Substitutions in a minibinder against an Enterobacterales inner membrane protein

The target was an inner membrane protein from Enterobacterales.

Target sequence: MPLIPLREVAGWEHDLHAAMNNIQDEIDLVGESAASIDAYAATDPAECFAVLSEYFFSAPELFAPRFPALWQRFCHFYRQDPLARRRENGLQDEGDRRIVH

Starting binder sequence: PSREERLRERSEHLYRFFLRQLREQGIEADEDELEARKRAIVEEALEELKGVESDREFHRVSGKARARIQMMFAAVFQAANA

Here is the predicted structure of the unmutated complex.
């Protein structure tokens, strides 16, 4: 497990294992090639953390609704909110387009 | 691909992904130092891989290497966003 305060380790382990089970259930249902998250995420907690860290930055709109407890933990861990950042950029772009005319 | 090739590629992929995130966020870091640390992590993992004979152990060794790379970048993000 990465740099996580000792008092938070049990909660992280619980939430990571729940995510691993959720990911494995999708793989079992649709197969690895059709699954939405890299199957390595279901193989080991460290791989799960690493794969979900990629999605944290690259696909926050996929991550946040699917794993809301982990989403909050990742935002605190990385001290940023990529979903809010994307919404601000998207709103700014739409506003600029409508305002600029 | 061999276990060695898979470990190298998955580690390199994660490294390049995080480096891109730093650049996109405008966070400056000593990229030569980061690459040297990534190389050391991968070399240690490849040495550990020599004793691995199961997929379960492969995922443990690979996951450990990728976690070490992630932790390296997490420290940079945490310092920049303190």
């Amino acid at each position: 497990m990465p740099l996580i305060p000792l008092r938070e380790v049990a909660g992280w382990e619980h939430d990571l294992h729940a995510a691993m089970n959720n990911i494995q259930d999708e793989i079992d249902l649709v197969g690895e090639s059709a699954a939405s998250i890299d199957a390595y995420a279901a193989t080991d907690p460290a791989e799960c953390f690493a794969v979900l860290s990629e999605y944290f930055f690259s696909a926050p709109e996929l991550f946040a609704p699917r794993f809301p407890a982990l989403w909050q933990r990742f935002c605190h861990f990385y001290r940023q909110d990529p979903l809010a950042r994307r919404r601000e950029n998207g709103l700014q772009d739409e506003g600029d387009r409508r305002i600029v005319h | 691909p061999s276990r060695e090739e898979r470990l190298r590629e998955r580690s390199e992929h994660l490294y390049r992904f995080f480096l891109r995130q730093l650049r996109e966020q405008g966070i400056e870091a000593d990229e030569d130092e980061l690459e040297a640390r990534k190389r050391a992590i991968v070399e240690e993992a490849l040495e550990e891989l020599k004793g691995v004979e199961s997929d379960r152990e492969f995922h443990r060794v690979s996951g450990k290497a990728r976690a070490r790379i992630q932790m390296m970048f997490a420290a940079v993000f945490q310092a920049a966003n303190a």

All structures and binding outcomes described here were predicted by computation, and none was measured in an experiment.

The first round evaluated F17W, in helix 1 of the binder, which greatly hurt predicted binding. F17 had rested against target E54, F57 and S58, whereas the tryptophan variant could not be placed reliably. The larger ring probably did not fit there. The starting design remained the template, the best design so far and the basis for the next substitution.

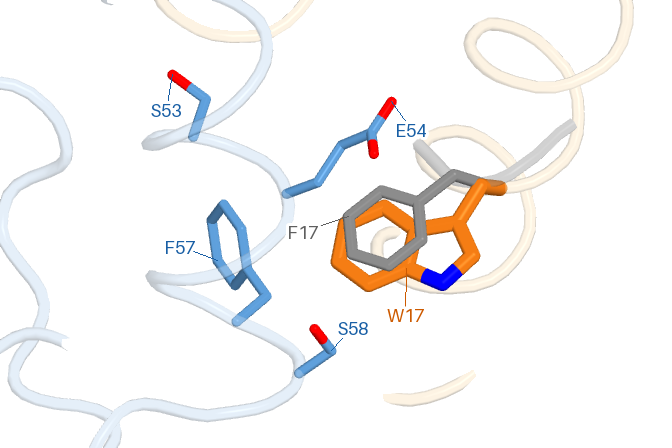
F17W beside target S53, E54, F57 and S58, with the old side chain gray, the new one orange and target residues blue. Throughout, dashed lines are the polar contacts of just the one model drawn; the discussion ignores those that don't recur across predictions.

With H13M, also in helix 1, predicted affinity fell sharply. H13 had formed a hydrogen bond to target E54, which methionine cannot donate, and M13 found no lasting partner. Binder R6 and F58 also lost target Y40, and binder R10 lost its salt bridge to target E47.

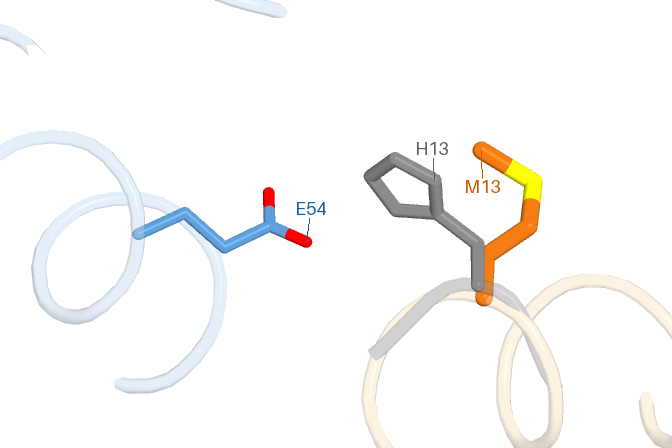
H13M beside target E54.

Once R10H/M71V was in the sequence, computed affinity was lower. In helix 1, H10 still touched target Y40 but lacked the arginine's salt bridges to target D38 and E47. In helix 3, V71 met target P2 and L3 as methionine had. The lost charge was a plausible cause, although neither substitution was tested alone.

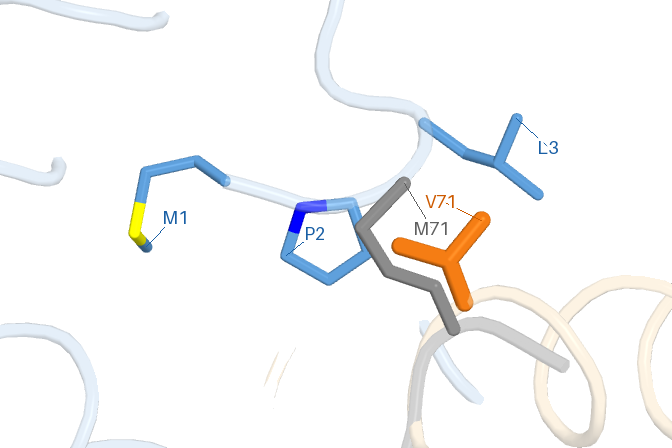
M71V beside target M1, P2 and L3.

Binding was next modelled for F77Q in helix 3, which did considerable harm. Binder F77 had lain against target F57 and Y78, and the variant had no dependable binding geometry. A polar amide was presumably a poor replacement for a ring between aromatic neighbours.

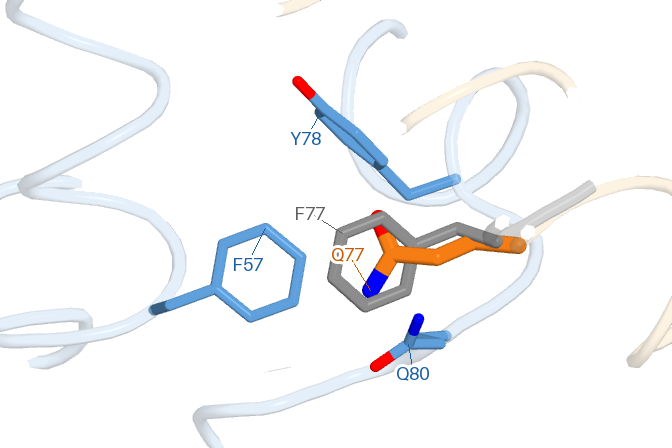
Binder F77Q beside target F57, Y78 and Q80.

With Q25E/G63L, expected affinity dropped steeply. Q25 in helix 1 had hydrogen-bonded to target Q80, and the backbone of G63 in helix 3 to target E47. No trustworthy complex emerged. Leucine may have obstructed a close backbone approach, but the new charge could also have contributed.

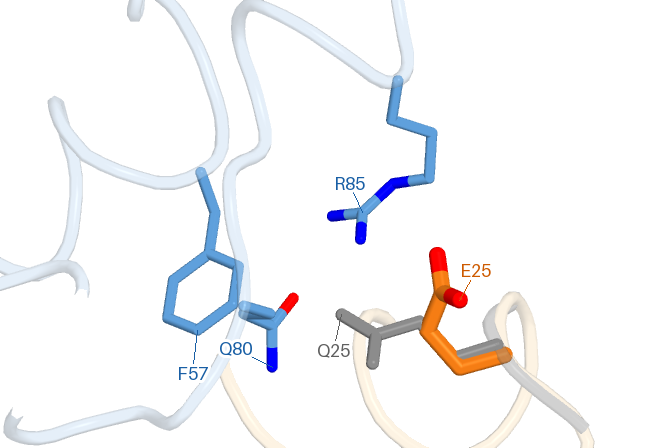
Q25E, laid onto the earlier design's pose, beside target F57, Q80 and R85.

Once R6H was in helix 1, predicted affinity was essentially unchanged, and the template was kept. Histidine gave up the arginine's hydrogen bond to target Y40 without forming a stable replacement, which suggested that this bond contributed little.

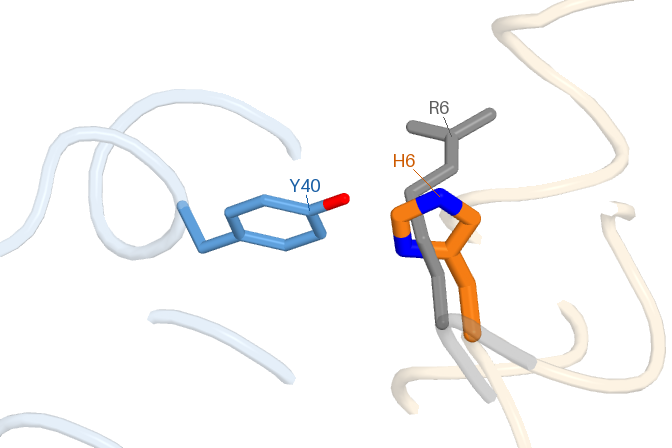
R6H beside target Y40.

The next round evaluated A74G in helix 3, which helped predicted binding. Alanine had pressed against target F77, while glycine only grazed target L3, F77 and Y78. Elsewhere, binder F18 reached target Y78, binder Q70 bonded to the backbone of target A50, and binder M71 exchanged target P2 for I4. Removing a methyl group may have let the surrounding residues settle closer. This design became the template.

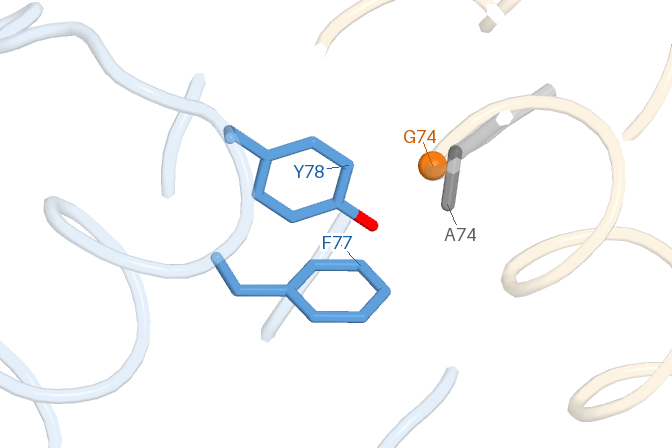
A74G beside target F77 and Y78.

With H13F/F18V in helix 1, modelled affinity fell a long way. Position 13 traded its hydrogen bond to target E54 for packing against target A46, E47 and A50. Position 18 left target S53, F57 and Y78 for target F77. The binder as a whole sat differently, so these new contacts reflected another, apparently poorer, arrangement.

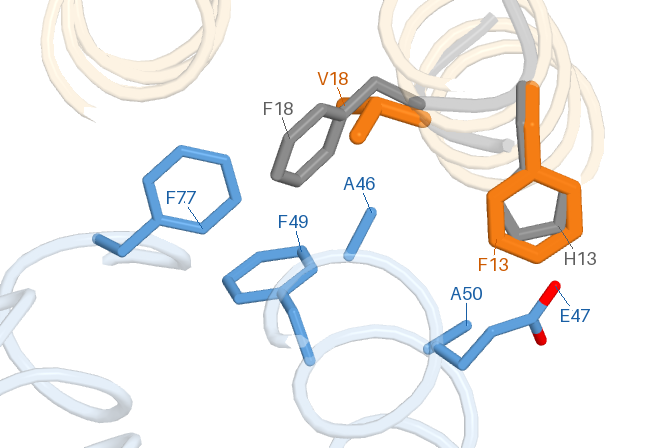
H13F/F18V, with the old binder laid onto the new pose, beside target A46, E47, F49, A50 and F77.

Once R6E/Q21E was in helix 1, predicted affinity was higher. E6 hydrogen-bonded to target Y40, as arginine had, and also leaned against it. E21 kept the glutamine's contact with target F57 and added a salt bridge to target R85, although binder R10 lost its bridge to target E47. The new charge pair was a reasonable explanation, but either substitution could have supplied the gain. Both joined A74G in the template.

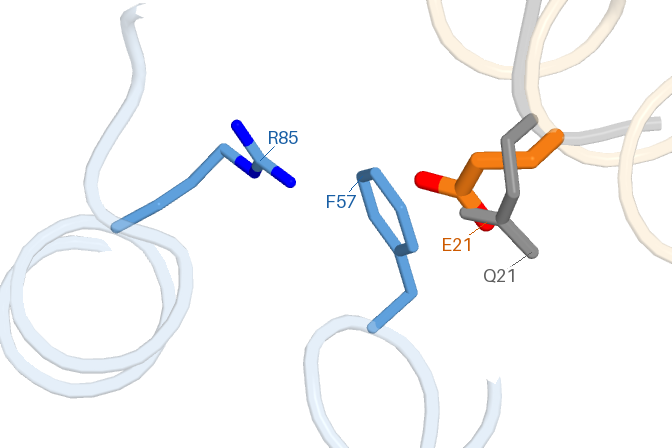
Q21E beside target F57 and R85.

Binding was then computed for R60W/Q70K in helix 3, which hurt it badly. R60 had only brushed target D44, but Q70 had been closely enclosed, hydrogen-bonding to target S53 and Y78 and to the backbone of target F49 and A50. The variant adopted no convincing position. Lysine brings a charge and cannot accept hydrogen bonds as glutamine does, making it the likelier cause, though the tryptophan could not be excluded.

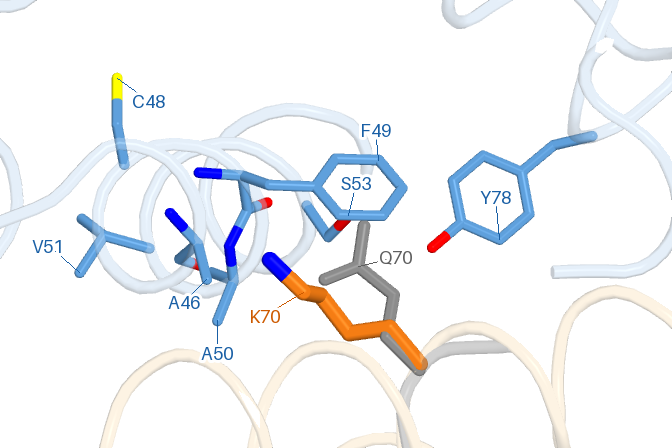
Q70K, laid onto the earlier design's pose, among target residues including F49, A50, S53 and Y78.

With Q78R in helix 3, expected affinity stayed about where it was. Arginine preserved the glutamine's hydrogen bonds to target F77 and R79 and added one to the backbone of target H76. It also brought a positive charge near target R79, perhaps cancelling that benefit. The substitution was not carried forward.

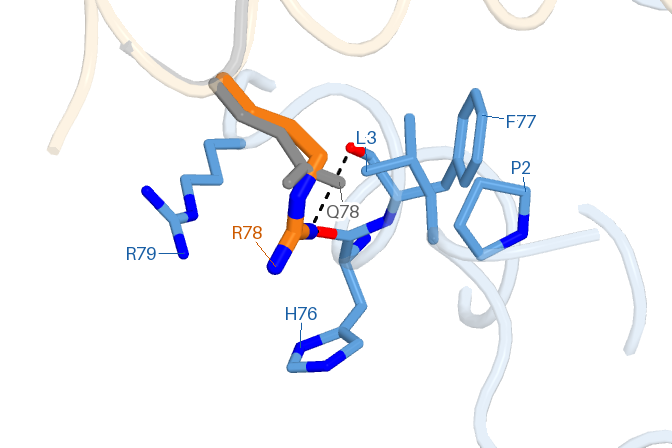
Q78R beside target P2, L3, H76, F77 and R79.

Once A67G was in helix 3, computed affinity was higher. Alanine had made only glancing contact with target A46 and F49, and glycine had no persistent partner. Binder Q70 lost its hydrogen bonds to target F49, A50 and S53, so the contacts did not explain the improvement. A67G entered the template.

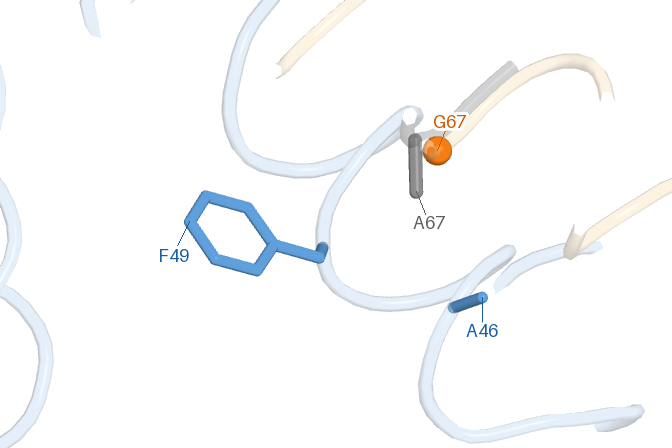
A67G beside target A46 and F49.

Another round evaluated R10M/S62P, which hurt predicted binding. M10 stayed against target Y40 but lost the salt bridge to target D38. S62 in helix 3 had hydrogen-bonded to target E47, which proline scarcely reached. Either lost polar contact could have mattered, as could proline's tendency to distort a helix.

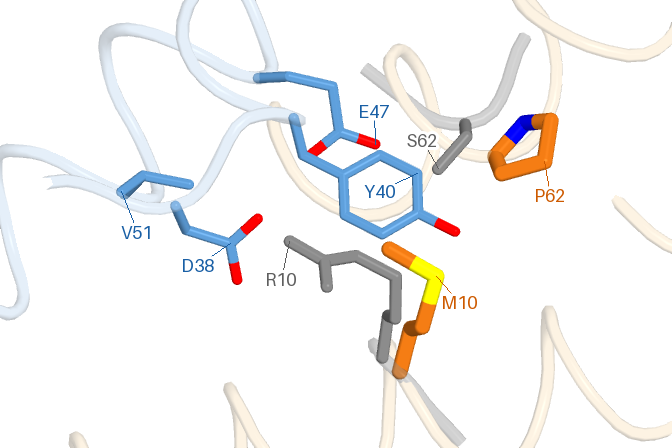
R10M/S62P beside target D38, Y40, E47 and V51.

With Q78W, modelled affinity fell. Tryptophan retained the contacts with target R79 and reached target L3, but the hydrogen bond to the backbone of target F77 disappeared, and binder A75 lost its own contact with target L3. Glutamine and arginine had both made that bond, suggesting that it was worth more than added bulk.

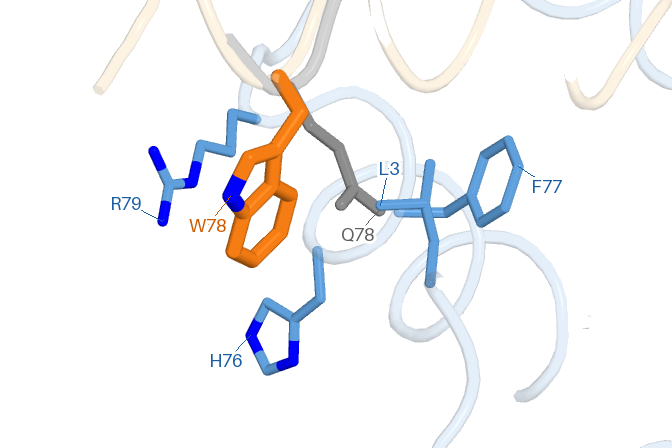
Q78W beside target L3, H76, F77 and R79.

Once G74F was in the sequence, predicted affinity was much lower. The ring lay against target L3 and F77, which glycine had only skimmed, but binder F18, M71 and A75 lost contact with target S53, I4 and L3, respectively. Together with the advantage of glycine over alanine, this implied that a side chain here wedged the surfaces apart.

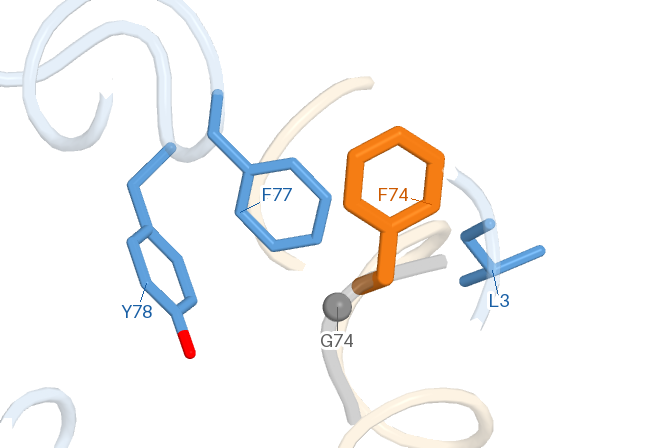
G74F beside target L3, F77 and Y78.

Binding was also predicted for R66Y in helix 3, which weakened it. R66 had formed a salt bridge with target E47 and rested on target A50. Tyrosine instead met target F49, F77 and Y78, with the binder in a different orientation. The charge pair had probably helped to hold the original alignment.

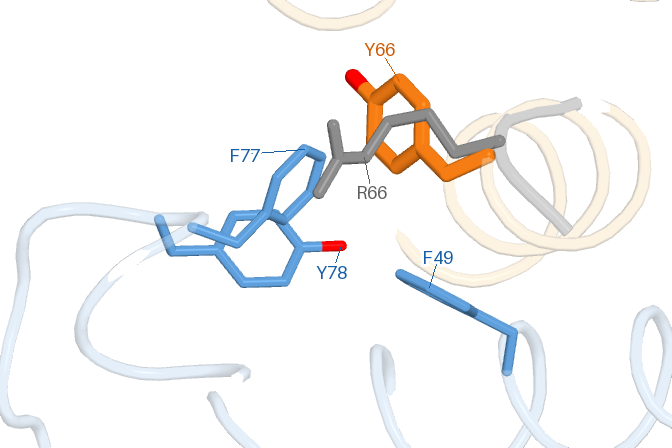
R66Y, with the old binder laid onto the new pose, beside target F49, F77 and Y78.

The best design overall carried R6E/Q21E/A67G/A74G. It was predicted to bind far better than the starting design, and its interface was modelled with confidence.

Final binder sequence: PSREEELRERSEHLYRFFLRELREQGIEADEDELEARKRAIVEEALEELKGVESDREFHRVSGKARGRIQMMFGAVFQAANA

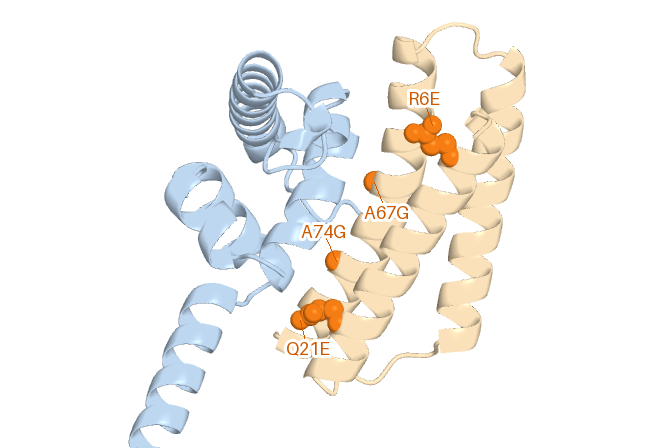
The whole final complex, with the target pale blue, the binder pale orange and side chains that differ from the start as orange spheres.

Against this target, the predictions favored phenylalanines at binder positions 17, 18 and 77, gathered around target F57 and its neighbours. A larger ring at 17 and a polar residue at 77 were each very costly, while valine at 18 fared badly as part of a pair. Along helix 3, they favored glycine over alanine at 67 and 74, and strongly disfavored a bulky ring at 74.

Around that core, the predictions favored matched polar groups: binder H13 for target E54, binder R66 for target E47, and glutamine or arginine at binder 78 to donate a hydrogen bond to the target backbone. Paired substitutions gave less certain support for binder E6 at target Y40, binder E21 at target R85, binder R10 at target D38, binder S62 and G63 at target E47, and binder Q70 at target Y78. The change to avoid was exchanging these polar contacts for hydrophobic bulk, which lowered predicted affinity even where the new side chain found something to touch.